The target, Tctex-1: MSAATKGSSTEKVYKHLKAAVDLAIGNGEYHHGLLPELHTNIVSYAMKKLAAMRASATKAIVTCTIVQNTGAGFHIGNATRWDESADSMVTYKFTNAALTIIVTAYLVSC

The starting minibinder, 93 residues long: MEVKTFARKDGKEYDIGKIVSVKKENGELTIEVELDKEKIKELGLEDDEPLIIYVDIIFKNGKRILTAIAIDPEDVPNSIEWILELPEELLNQ

Here is the predicted structure of the unmutated complex.
Amino acid sequence: MSAATKGSSTEKVYKHLKAAVDLAIGNGEYHHGLLPELHTNIVSYAMKKLAAMRASATKAIVTCTIVQNTGAGFHIGNATRWDESADSMVTYKFTNAALTIIVTAYLVSC
Amino acid sequence: MEVKTFARKDGKEYDIGKIVSVKKENGELTIEVELDKEKIKELGLEDDEPLIIYVDIIFKNGKRILTAIAIDPEDVPNSIEWILELPEELLNQ
Repeated sequence: MSAATKGSSTEKVYKHLKAAVDLAIGNGEYHHGLLPELHTNIVSYAMKKLAAMRASATKAIVTCTIVQNTGAGFHIGNATRWDESADSMVTYKFTNAALTIIVTAYLVSC
Repeated sequence: MEVKTFARKDGKEYDIGKIVSVKKENGELTIEVELDKEKIKELGLEDDEPLIIYVDIIFKNGKRILTAIAIDPEDVPNSIEWILELPEELLNQ
């Protein structure tokens, strides 16, 4: 079972991740250095939105990876590991000519 | 490759842990970071919610992967394991 009940919550999480990236990137201009501020803006926004929607017994964890774009076909899988498996994992990937941003949210039951 | 980990506050990088393992196996790069919870508290880094920890990876070909994890300060673990599935050209640096 991967659709009906989790689908609505998953869709909300996906939209929050997309918004985090869109707001941080603005008009899509690339700035030299891939500054940590871009990471901070993305993950802070995402964590705030996820914290507002999660139950008190659920942990939210967000990762953000930024890679300079080297052409088509570059793939990076994501993971960070704690002792427990995530109950749900939602990923949003943004790509332009200069960079690729992969943001993943994990919701973990305590 | 070069790997470092840090937290940031007020535009400065702070040493909050150490890289204890870097492994390349089976299409994966695995990086284990041990966090110093007492130093994180001493530096006041948990005052900014969420706590954000960076891992910066610079490969010999000049490519850079900068990744971050945002954690609720109440849930800071003793260590974090980063697992990245990378193309072989990066893994063979």

The site offers two strand edges and a helix face. Binder strand 6 pairs with the target strand running through V62, C64 and I66, while binder strand 7 pairs with target G77, A79 and R81. Side chains from the binder's sheet cover the target helix from P36 to M47. All structures and binding effects here are computed from models rather than measured.

We begin with E81T and E85S in strand 7, where the glutamates make backbone hydrogen bonds to target R81 and G77. Following these changes, the binder is predicted to bind more weakly. No reliable bound structure emerges, so contacts cannot explain the loss. The starting design remains the current lead.

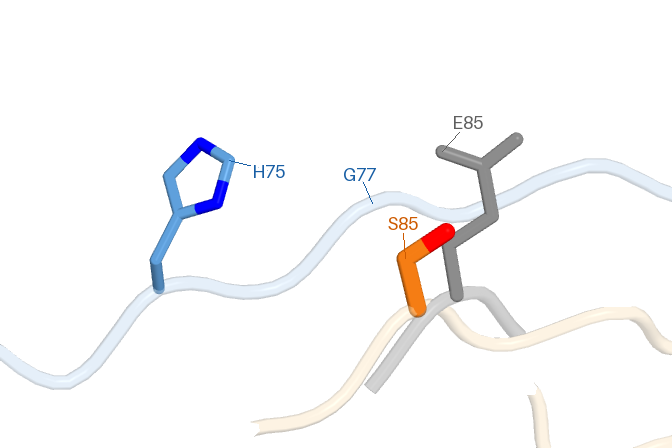
E85S beside target H75 and G77, with the old side chain gray, the new one orange and target residues blue. Throughout, dashed lines are the polar contacts of just the one model drawn; only those that persist from model to model count as bonds in the text.

A68H replaces a strand 6 alanine that touches target H39 and pairs with target C64. The short version: likely worse binding. The complex cannot be modelled with confidence, but a histidine ring may be too large to fit against the helix.

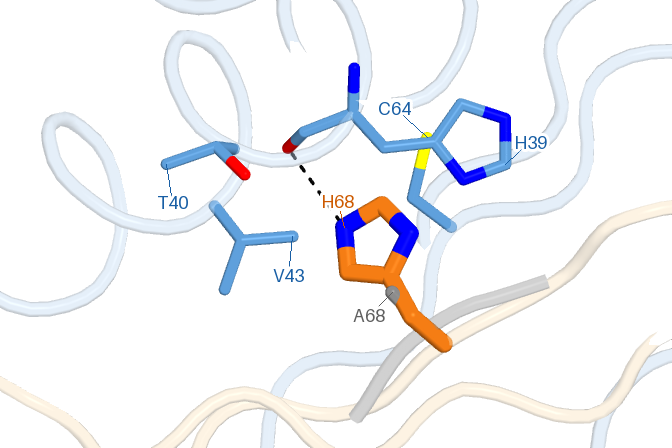
A68H among target H39, T40, V43 and C64.

The next step combines A68S, at that same alanine, with R8Y, whose arginine rests on target P36. R8Y with A68S: a better predicted binder, and the new lead. Y8 keeps the proline contact, while S68 adds hydrogen bonds to target H39 and the C64 backbone. A small hydroxyl plausibly satisfies polar groups where a ring lacks room, although neither change is tested alone.

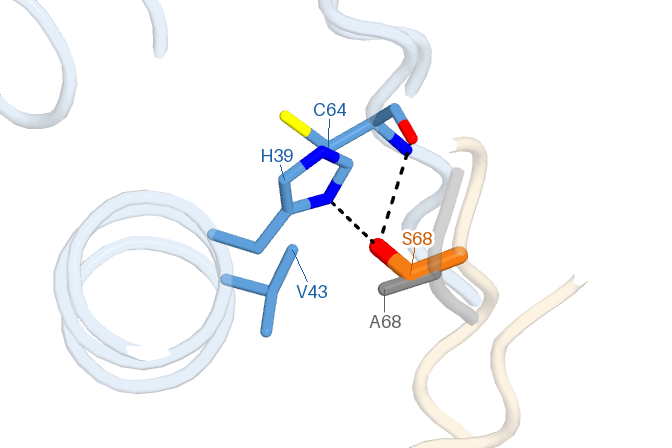
A68S with target H39, V43 and C64.

Y54E and E85S alter a strand 5 tyrosine touching target P36, H39 and T40, and the glutamate opposite target G77. Following this pair, binding is expected to weaken. S85 preserves the strand pairing, but E54 keeps only a hydrogen bond to T40, and binder Y8 leaves P36. Lost cover over the helix is a likely cause.

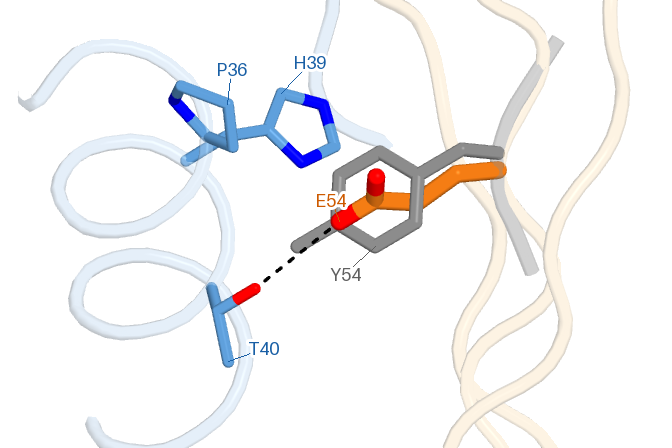
Y54E facing target P36, H39 and T40.

A70L changes a strand 6 alanine nestled against target V43 and M47, and L90G changes a helix 2 leucine lying on target F74. In short: likely far worse binding. No dependable pose is found. Leucine could crowd position 70, while glycine removes a nonpolar contact and can loosen a helix; either may be responsible.

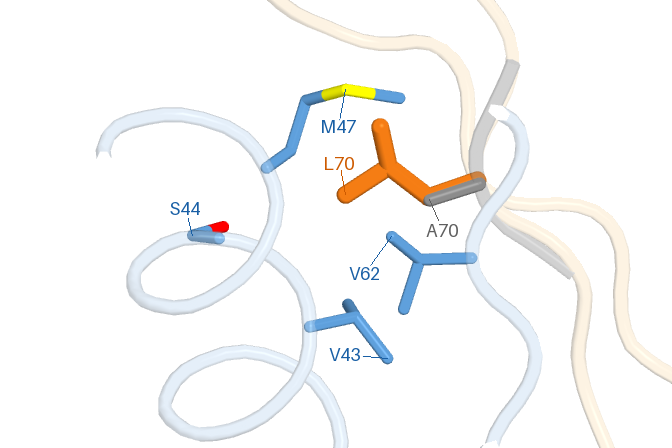
A70L near target V43, S44, M47 and V62.

K63L replaces a strand 6 lysine that leans on target F74. K63L: a far better binder by prediction, and it is carried forward. The leucine touches both V67 and F74 on the target. This nonpolar patch probably prefers a branched hydrocarbon to a charge that is costly to shield from water.

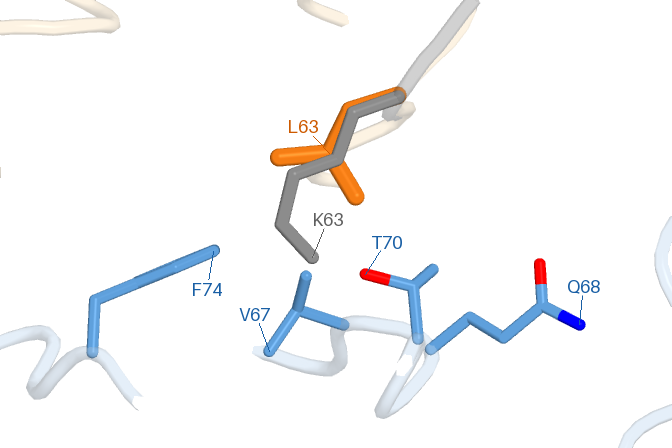
K63L with target V67, Q68, T70 and F74.

E81M removes a glutamate that, in the current lead, forms a salt bridge with target R81. Following E81M, modelled binding is weaker. Methionine only grazes target T80 and R81, and binder L63 slips off target V67. Losing the charge pair may contribute, but with contacts shifting elsewhere, this does not show that the bridge is essential.

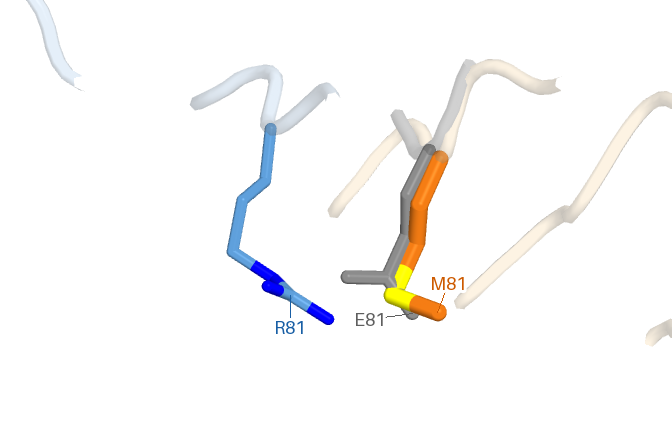
E81M opposite target R81.

Y8F and Y54M replace two tyrosines over the target helix. The first touches target P36 and E37; the second touches P36 and H39 and hydrogen-bonds to T40 and the P36 backbone. The short version: likely better binding, so both changes are kept. F8 and M54 retain the packing without those hydrogen bonds. This suggests that nonpolar cover matters more here than hydroxyls, though the credit cannot be divided.

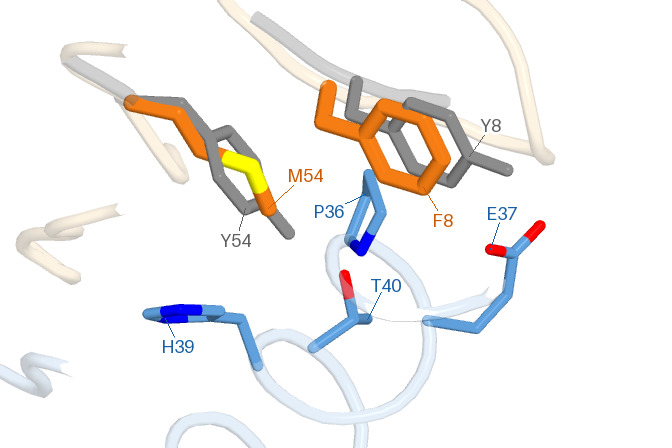
Y54M and Y8F over target P36, E37, H39 and T40.

F8R revisits the ring on target P36 and E37, while I83L alters a strand 7 residue lying against target A79 and R81. Together: no real change in predicted binding, and the current lead stays. R8 holds P36 and trades E37 for a hydrogen bond to target T40. L83 loses its packing but keeps its backbone bond, which may be what matters most there.

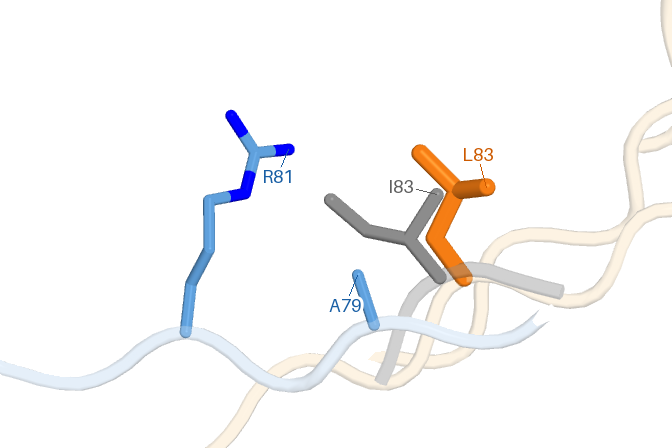
I83L beside target A79 and R81.

I52Q and L66Y both face the target helix, where binder I52 contacts T40 and V43, and binder L66 contacts L35, P36 and H39. Following these changes, predicted binding is far weaker. Both new residues keep those partners, and Q52 adds a hydrogen bond to T40, though binder L63 and R64 lose contacts. The local contacts do not explain so large a drop; burying polar groups in place of hydrocarbon might.

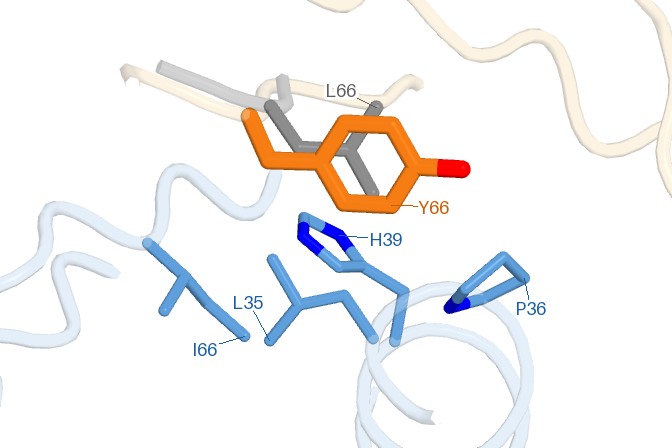
L66Y with target L35, P36, H39 and I66.

R64V replaces a strand 6 arginine that hydrogen-bonds to target H32 and touches L35, and E81R reverses the charge facing target R81. In brief: likely no change, and neither is kept. V64 still touches H32, while the new arginine lies against target R81 despite their like charges. Unless the changes offset each other, the salt bridge is dispensable.

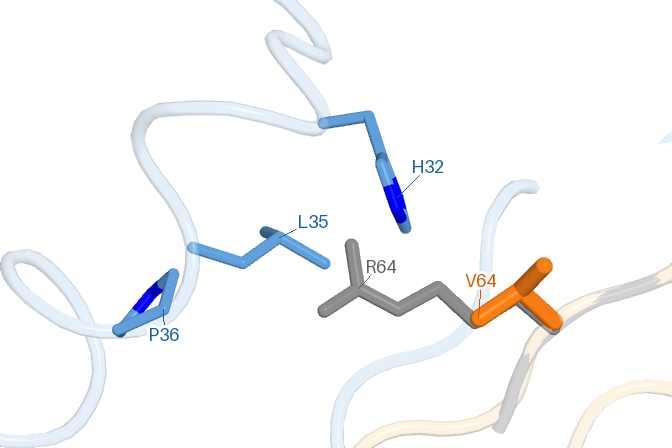
R64V near target H32, L35 and P36.

F8Y adds a hydroxyl to the ring over target P36 and E37, and R64N shortens the side chain on target H32 and L35. F8Y with R64N: about the same predicted binding, so the lead stands. Y8 hydrogen-bonds to E37, and N64 bonds to H32 but no longer reaches L35. Both positions appear tolerant.

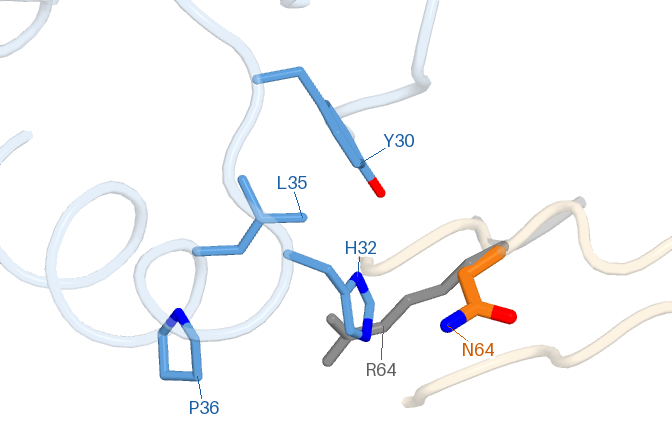
R64N with target Y30, H32, L35 and P36.

S79V changes a strand 7 serine that only brushes target W82 and D83. Following S79V, the binder is expected to bind about as strongly as before, and serine stays. Valine scarcely reaches target W82, so this position probably lies too far out to matter.

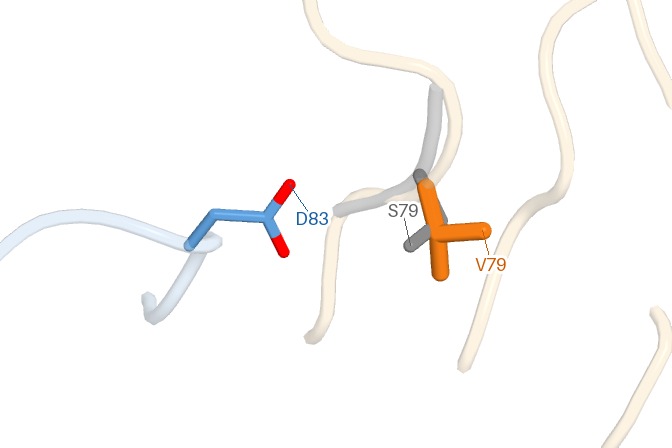
S79V near target D83.

P87T and L90V alter a loop proline and a helix leucine that both rest on target F74. The short version: likely no change, and no new lead. V90 stays on F74, while T87 shifts to target H75, so a smaller hydrophobe seems sufficient. Elsewhere, binder E28 takes over the salt bridge to target R81 from binder E81.

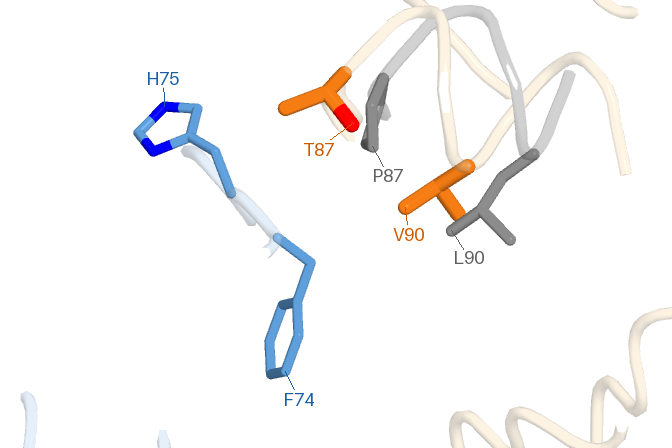
P87T and L90V beside target F74 and H75.

I65W enlarges a strand 6 residue on target V67 and I76, while W82Q replaces a binder tryptophan that skims target A79 and T80. I65W with W82Q: essentially unchanged predicted binding, and neither is adopted. W65 additionally reaches target T65, and Q82 hydrogen-bonds to T80. Binder L63 and T67 lose contacts, perhaps cancelling those gains.

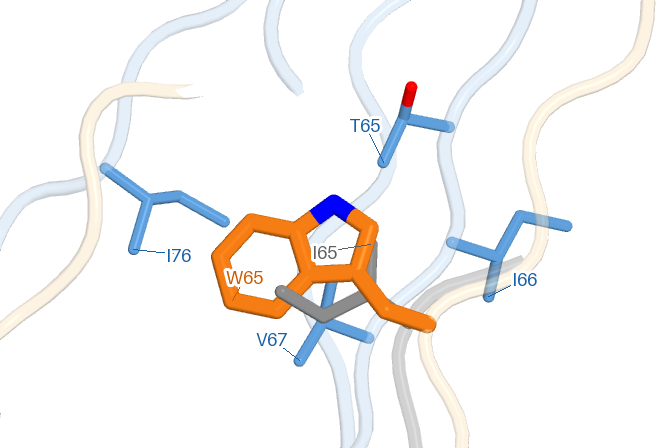
I65W with target T65, I66, V67 and I76.

L66F changes the leucine on target L35, P36 and H39, and I83H changes the isoleucine on target A79 and R81. Following both, computed binding is about as strong as before, leaving the lead in place. F66 extends to target H32, while H83 keeps only its backbone bond. A ring evidently can fit at position 66, which points toward the tyrosine hydroxyl or I52Q as the earlier problem.

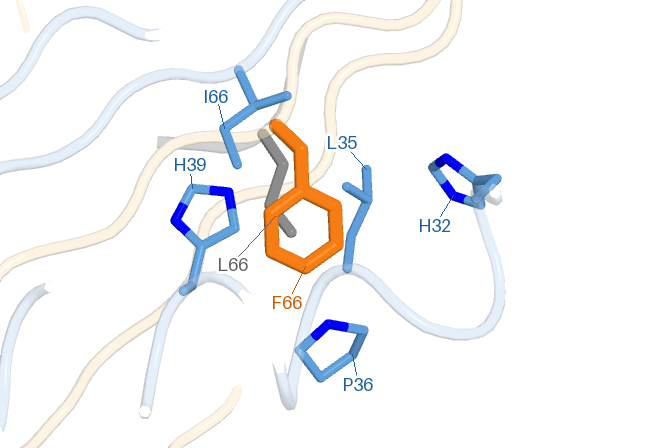
L66F among target H32, L35, P36, H39 and I66.

The best design overall carries R8F, Y54M, K63L and A68S, and is predicted to bind far better than the start.

Its sequence: MEVKTFAFKDGKEYDIGKIVSVKKENGELTIEVELDKEKIKELGLEDDEPLIIMVDIIFKNGLRILTSIAIDPEDVPNSIEWILELPEELLNQ

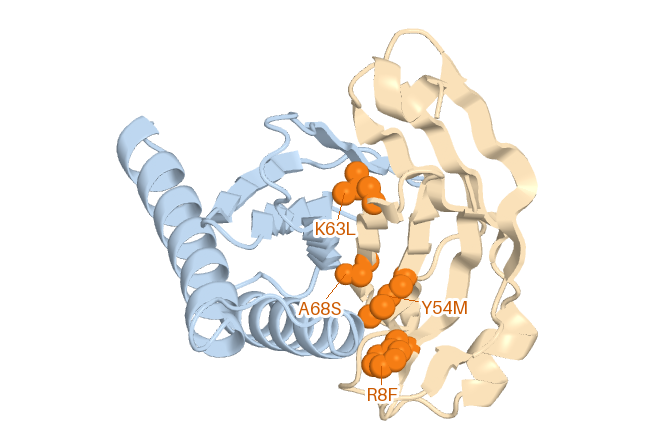
The final complex, with the target pale blue, the binder pale orange and side chains that differ from the start as orange spheres.

The predictions favor a binder that pairs with both target strand edges, through binder positions 66, 68 and 70 on one side and 81, 83 and 85 on the other, and covers the neighboring surfaces with nonpolar side chains. The clearest single preference is leucine at binder 63, against target V67 and F74. Over the target helix, the favored combination is binder F8, I52, M54 and L66, with small residues close in: serine at 68, bonding to target H39, and alanine at 70. Glutamate outperforms methionine at binder 81, although its salt bridge does not appear essential. Binder positions 8, 64, 79 and 83 seem to allow variety.

The predictions argue against lysine at binder 63 and histidine at 68. Less certainly, because these changes come in pairs, they also discourage bulk at 70, glycine at 90, glutamate at 54 and polar groups at 52 or 66.